# Designing a minibinder against a Melioribacter acid phosphatase

## The starting design

The starting design is a 94-residue minibinder whose four helices and connecting loops lie against a class B acid phosphatase from Melioribacter. All structures and outcomes described here come from computer prediction, not from experiment.

The target sequence, which may be one domain of the enzyme: MKYGILKISLIFFFVACQPELVNLDKAKKAVAEYYDYGTYEKDCKKLIDEAVEFIETIDPYDSNAVVFDIDETALDNYRYIKSIGFGYILDEWNKWVNRAEAPPNKEVKRFYDYLRSKKIRIIFLSGRHEETYQATVKNLRSAGYTEYDTLIIRNDNELNVSASEFKSRIRKELAEKGYRIIANIGDQKSDFEGGYSGYVIKLPNYLYQVD

The starting binder: RRNFLGGNPELQRAYRRFKRLQQQPIPVSERSKQAIVRRVRRKLAEARAAADSPETRAAIRQLRLWLELIAAGALTDDELLFIASVVIELEPRN

Predicted starting complex, target first:
Amino acid sequence: MKYGILKISLIFFFVACQPELVNLDKAKKAVAEYYDYGTYEKDCKKLIDEAVEFIETIDPYDSNAVVFDIDETALDNYRYIKSIGFGYILDEWNKWVNRAEAPPNKEVKRFYDYLRSKKIRIIFLSGRHEETYQATVKNLRSAGYTEYDTLIIRNDNELNVSASEFKSRIRKELAEKGYRIIANIGDQKSDFEGGYSGYVIKLPNYLYQVD
Amino acid sequence: RRNFLGGNPELQRAYRRFKRLQQQPIPVSERSKQAIVRRVRRKLAEARAAADSPETRAAIRQLRLWLELIAAGALTDDELLFIASVVIELEPRN
């Protein structure tokens, strides 16, 4: 009954609800279950299947490009984040990133492979700092992301710029260079704010929030 | 010209958000328009097969309006792309 009906509810304007306070250990267990028992993969699969359907409606111009976020989008840091108890410590994060051992997000890799089969250009745009550039290139390569036009990450001049301002400026610059950004895939609202995003593919992230 | 959103406040809000996030023109050729029409027709067939309800009837009216406007050449490229983004949706998101 519910399948195949136009679901206007997904475009509802939601009034913010006050969250119920949850015991921290119970919250961590719930997050671990979401990621460990297939729900994360199922939710990503649905979003990727919808994204593929949208891309199938797009005219095949050589300038067509899709912008990819890296963390919790192209690369999956879940095992690391779980190993430190779902926290964040900048120095430990930098050590993890520099090991270049993050596996690909399987559904995002499937989308990447689909896009490359259509010769759609790939651009990685990340809030990672430039000191991790070489490790990021290495990790993208080992995760199977071997063909892309450019990898853009945050440099020293952008330390005080918000994620949304940084990313939207870069997308605008890409458009001015002649890229037609037909879709943008990421996990944070800041990945899309400021325009030049095309079709928005926002993946779930229950591990952390930026902005 | 008829409002392609059919006066639906949720679609109006979604279209405004779509416009804010797009900002770059993406042309829609006749080939792409036909691909969008196929998806609108698929969704319409699904809605007609579903149990009758106020929601199902509203969906049918909206999808028929979109087919009519597309056939009339009355929609911009942005409006066509917005329709595409709506009709490919398979189930509610959290």

Binder residues 21 to 27, at the end of helix 1 and in the following loop, run along target residues 179 to 182 and 192 to 198. Helix 2 faces target Glu53, Thr57 and Asp59, while helix 4 rests on target Glu50, Phe54 and Tyr199. Further contacts reach the target's N-terminal segment. Below, residues belong to the binder unless marked as the target's.

## Helix 4 and the loop after helix 1

Arg13Phe/Val28Asn/Ile88Asn, applied to the starting design, yields a far looser predicted binder, with no reliable placement on the target. Arg13 has no lasting contact and Val28 only grazes target Asp59, but Ile88 lies against target Glu50, Glu53 and Tyr199. Replacing its hydrocarbon surface with a polar amide is the likeliest cause, although simultaneous changes leave this uncertain.

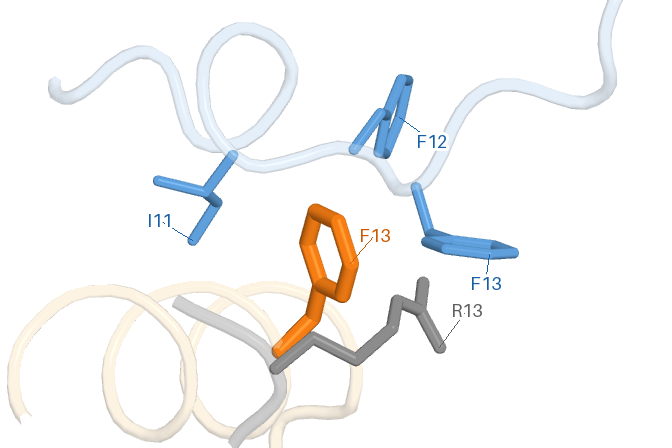
Arg13Phe overlaid on the earlier pose near target Ile11, Phe12 and Phe13, with the old side chain gray, the new one orange and target residues blue. Here and below, any dashes link polar atoms that lie close in one sampled model; the text counts only contacts that most of the models share.

Pro27Val/Glu46Ala/Leu81Val lowers predicted affinity sharply, and the complex again has no dependable pose. Pro27 originally rests on target Arg180, Leu81 brushes target Phe54 and Ile58, and Glu46 makes no steady contact. Proline restricts the backbone, so its removal may loosen the loop, while the shorter valine at 81 may fall short of the target.

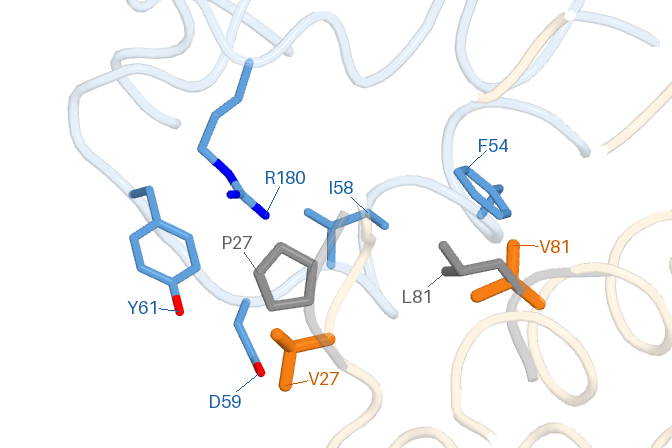
Pro27Val and Leu81Val with target Phe54, Ile58, Asp59, Tyr61 and Arg180.

The candidate Leu11Phe/Ile26Gln/Glu89Tyr falls far below the starting design in predicted binding. It adopts a different pose, in which position 11 leaves target Ile8 and position 89 trades light contact with target Lys7 and Glu50 for light contact with target Lys202. Where Ile26 sits against target Arg180 and Ile182, glutamine only skims them, suggesting that a polar side chain suits this spot poorly.

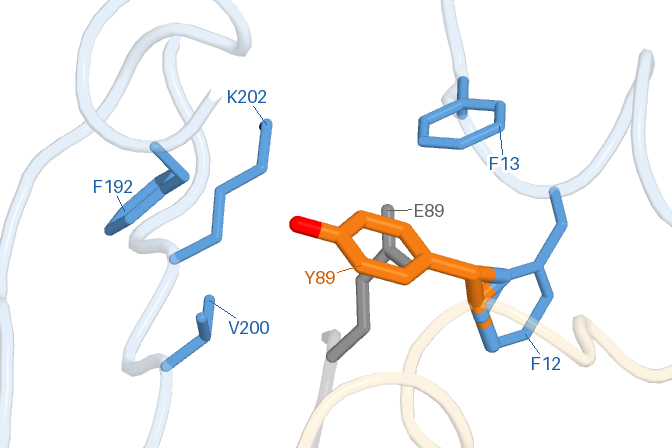
Glu89Tyr, with the old binder overlaid on the new pose, near target Phe12, Phe13, Phe192, Val200 and Lys202.

## Helix 2 and its acidic partners

The sequence containing Ser32Gln/Arg42Gln/Glu46Asp is predicted to bind much more loosely, and cannot be placed with confidence. Ser32 hydrogen-bonds to target Asp59 and to the backbone of target Thr57 and Asp59, a close approach that may leave no room for glutamine. Neutral Gln42 also cannot reproduce the salt bridge from Arg42 to target Glu53. Position 46 has no steady contact to lose.

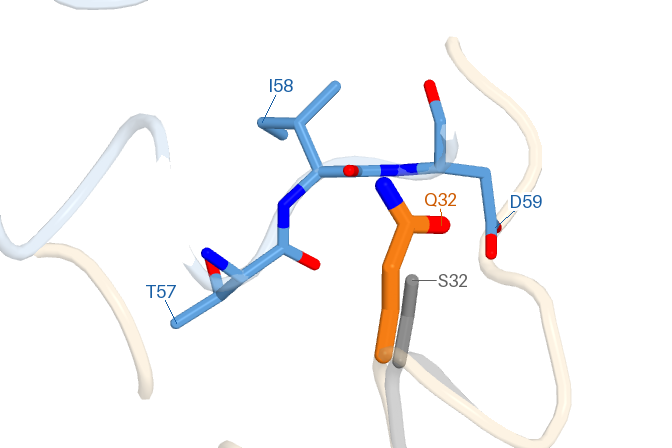
Ser32Gln overlaid on the earlier pose beside target Thr57, Ile58 and Asp59.

Applying Arg31Lys/Ser32Asp/Glu91Asp gives a far weaker predicted binder with no settled pose. Arg31 forms a salt bridge with target Asp59 and a hydrogen bond to the backbone of target Ile58; lysine keeps the charge but has less reach. Asp32 would put a negative charge beside target Asp59, a plausible source of repulsion. The third change shortens Glu91, which leans on target Lys46 and bonds to it through its backbone.

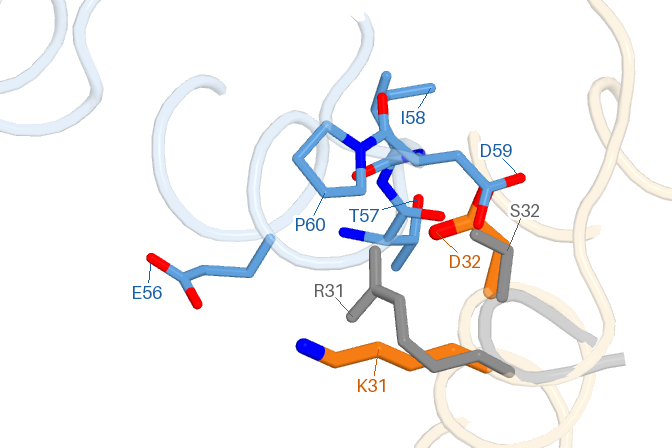
Ser32Asp and Arg31Lys overlaid on the earlier pose beside target Glu56, Thr57, Ile58, Asp59 and Pro60.

With Asn8Met/Arg31Asp/Glu91Asp, predicted affinity drops steeply and the pose is again uncertain. Asn8 only brushes target Ile8, whereas reversing the charge at 31 would turn attraction to target Asp59 into repulsion. Glu91Asp appears in both this candidate and the last, so it cannot be excluded as a contributor.

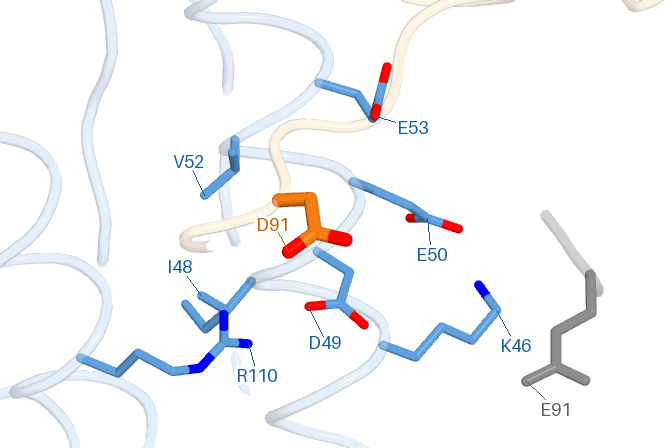
Glu91Asp overlaid on the earlier pose near target Lys46, Ile48, Asp49, Glu50, Val52, Glu53 and Arg110.

## The loops and the C-terminal end

Ala14Ile/Pro27Phe/Ala50Val ranks far beneath the starting design in predicted binding, with no trustworthy pose. Ala14 has no steady contact and Ala50 just reaches target Ile5, though enlarging either could disturb the binder's fold. Pro27, on target Arg180, has now been replaced by both a small and a large hydrophobic residue, which hints that its ring matters more than hydrophobicity alone.

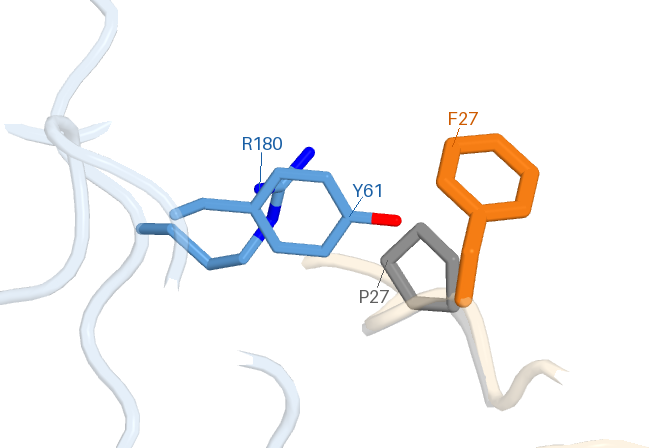
Pro27Phe overlaid on the earlier pose beside target Tyr61 and Arg180.

The sequence with Ala51Gly/Leu63Ala/Leu90Met is predicted to bind more loosely. Met90 keeps leucine's packing and backbone hydrogen bond with target Glu50, adds a backbone bond to target Lys46, and touches target Lys46 and Asp49. However, Ala63 loses leucine's contact with target Leu6, and Gly51, away from the interface, may make its loop more flexible. Extra contacts at one position do not guarantee a better design.

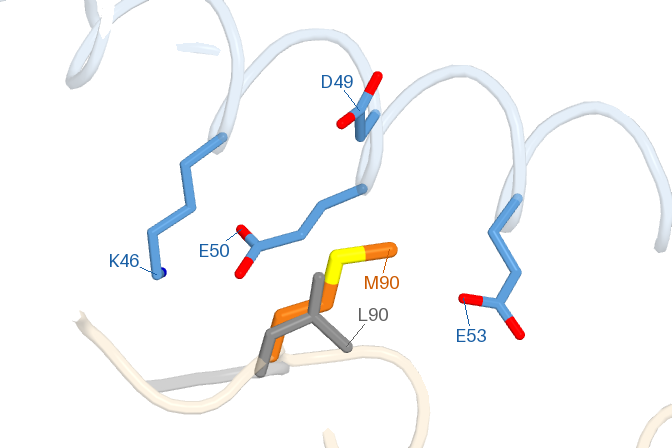
Leu90Met with target Lys46, Asp49, Glu50 and Glu53.

Ser85Gln/Glu89Gln/Glu91Ser yields a tighter predicted binder and becomes the best design so far, carrying all three changes forward. Gln89 hydrogen-bonds to target Tyr199, whereas glutamate only grazed target Lys7 and Glu50. Gln85 keeps serine's contact with target Tyr199 but not with target Phe54, and Ser91 lets go of target Lys46.

The pose shifts, bringing Leu81 onto target Phe54. Leu63 leaves target Leu6, Ile88 leaves target Tyr199, and Leu90 loses its backbone bond to target Glu50. The new hydrogen bond and the removal of negative charge near an acidic target helix are both reasonable explanations, but no single change can be credited.

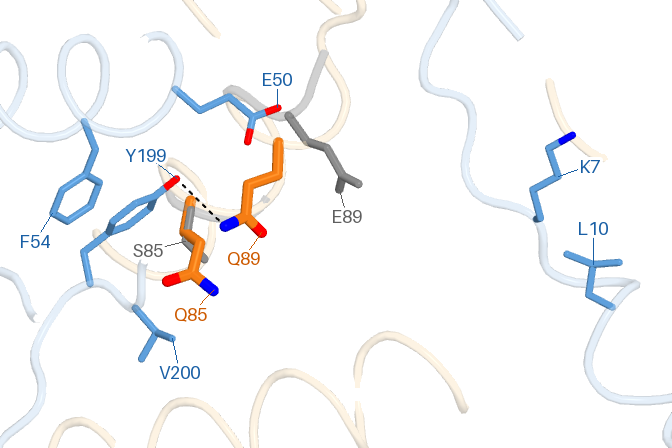
Glu89Gln and Ser85Gln with target Lys7, Leu10, Glu50, Phe54, Tyr199 and Val200.

Adding Asn8Leu/Thr56Ile/Asn94Arg to this new design leaves predicted affinity about the same, and the changes are not kept. None of these positions holds a steady contact before or after, which fits the lack of effect.

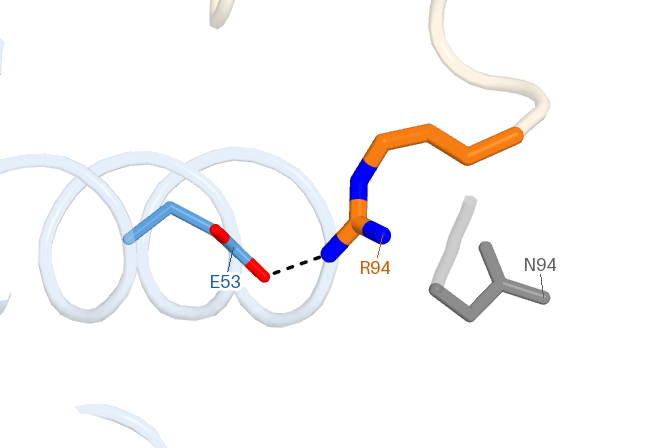
Asn94Arg, with the old binder overlaid on the new pose, near target Glu53.

Asn8Gln/Ile36Leu/Leu90Phe falls far short of the best design so far in predicted binding. Gln8 gains a faint contact with target Leu6, position 36 loses its light touch on target Thr57, and position 90 moves from target Gly4 to target Leu6. Elsewhere, Leu21, Ile26 and Pro27 lose contact with target Phe192, Ile182 and Tyr61, respectively. These distant losses may matter more than the local ones, but the contacts do not reveal what triggers them.

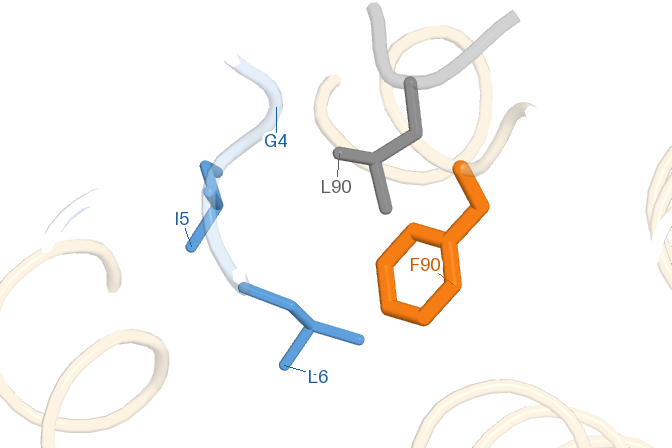
Leu90Phe with target Gly4, Ile5 and Leu6.

## From the end of helix 1 into helix 2

The sequence containing Gln23Leu/Ile26Arg/Gln89Ile is predicted to bind far more loosely. Leu23 lies against target Gly195 and Tyr196 just as glutamine does. Arg26, however, gives up isoleucine's packing on target Arg180 and Ile182 and merely skims target Ile181, Ile182 and Gly198. Ile89 cannot make the side-chain hydrogen bond to target Tyr199 and instead meets target Tyr3 and Glu50.

In the shifted pose, Leu11 reaches target Tyr3 and Gln22 engages target Gly198, but Pro27 and Leu81 lose their partners. A positive charge beside target Arg180 and the missing hydrogen bond probably both contribute.

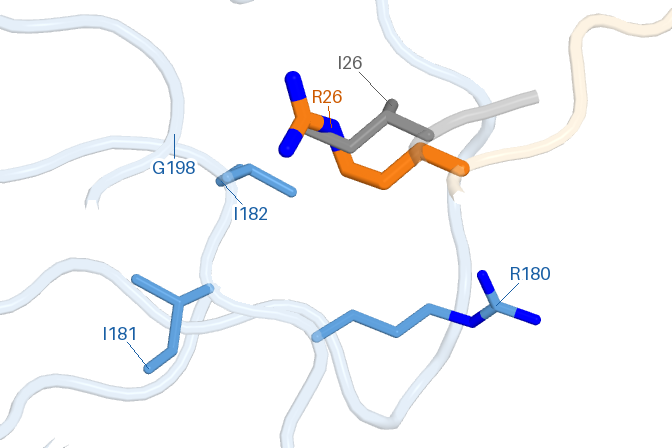
Ile26Arg with target Arg180, Ile181, Ile182 and Gly198.

Ile26Phe/Arg39Lys/Leu90Pro produces a looser predicted binder. Phe26 retains isoleucine's partners and adds target Ile181, yet Pro27 loses target Tyr61 and Arg180, perhaps displaced by the larger ring next door. Lys39 preserves the salt bridge to target Glu53 and touches target Thr57, but lacks arginine's hydrogen bond to the backbone of target Glu53. Pro90 leaves target Gly4 for slight contact with target Lys46 and Glu50, and Leu81 comes off target Phe54.

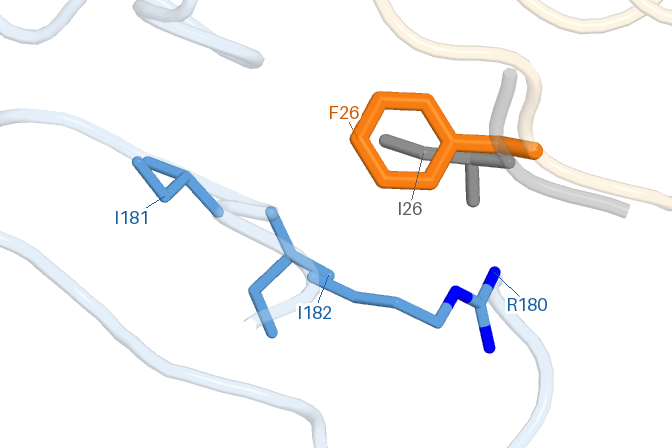
Ile26Phe with target Arg180, Ile181 and Ile182.

Ala14Gly/Ser32Ala/Arg93Trp raises predicted affinity, and all three changes pass into the best design so far. The contacts do not explain the gain. Positions 14 and 93 have no steady partner before or after, and Ala32 exchanges serine's hydrogen bonds to target Thr57 and Asp59 for a light touch. Arg39 also loses its packing on target Glu53, as does Leu81 on target Phe54. Alanine favors helices and takes little room, so, considering the glutamine and aspartate candidates, small size may count for more here than hydrogen bonding.

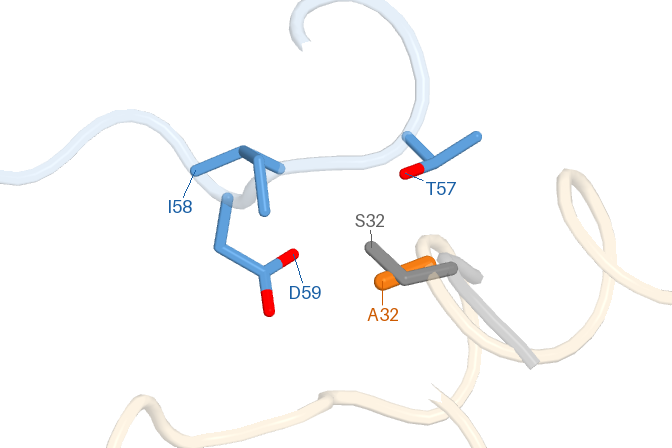
Ser32Ala with target Thr57, Ile58 and Asp59.

Gln22Leu/Ala51Glu/Trp93Arg roughly matches this design in predicted binding and is not carried forward. Position 22 bonds to target Tyr196 from backbone to backbone, which leucine does as well as glutamine, and Leu21 gains contact with target Val200. Positions 51 and 93 remain without steady contacts. Restoring Arg93 at no apparent cost suggests that tryptophan is not essential to the preceding gain.

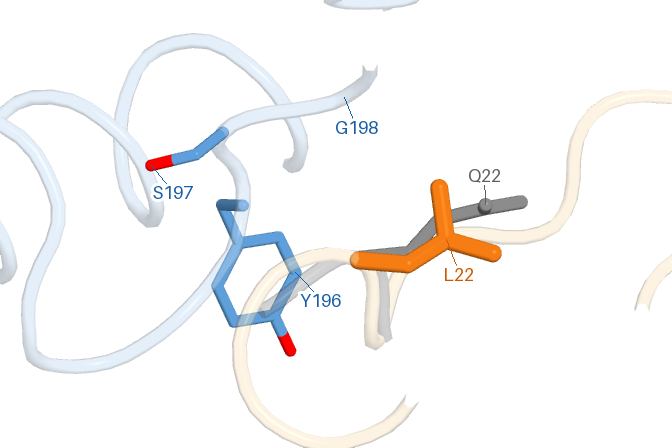
Gln22Leu with target Tyr196, Ser197 and Gly198.

## The final design and what the target favors

The best design overall carries Ala14Gly/Ser32Ala/Ser85Gln/Glu89Gln/Glu91Ser/Arg93Trp. It is predicted to bind more tightly than the start, and its interface is modelled with confidence.

Its sequence is: RRNFLGGNPELQRGYRRFKRLQQQPIPVSERAKQAIVRRVRRKLAEARAAADSPETRAAIRQLRLWLELIAAGALTDDELLFIAQVVIQLSPWN

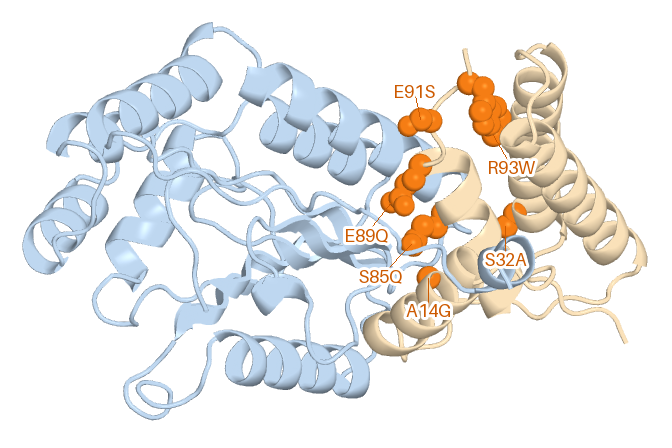
The final complex, with the target pale blue, the binder pale orange and side chains that differ from the start as orange spheres.

Because every candidate combines several changes, the preferences at individual positions remain inferences. The predictions favor keeping the shape of residues 21 to 29. Residues 21 and 22 pair with the target backbone at Tyr196 and Ser197, Leu21 covers target Phe192, Gln24 bonds to the backbone of target Tyr179 and Ile181, and Ser29 bonds to target Asp59. Position 22 appears tolerant. Isoleucine is favored at 26, against target Arg180 and Ile182, over polar, charged or aromatic replacements, and proline at 27, against target Tyr61 and Arg180.

On helix 2, the predictions favor a small residue at 32, the nonpolar Ala35 and Ile36 against target Thr57, and arginines at 39 and 42 facing target Glu53. On helix 4, they favor Ala84 and a hydrophobic Ile88 over target Phe54, with neutral glutamines at 85 and 89 engaging target Tyr199. They disfavor acidic residues beside target Asp59, longer side chains at 32, and changes that pull the 26–27 loop off the target, even when those changes add contacts elsewhere.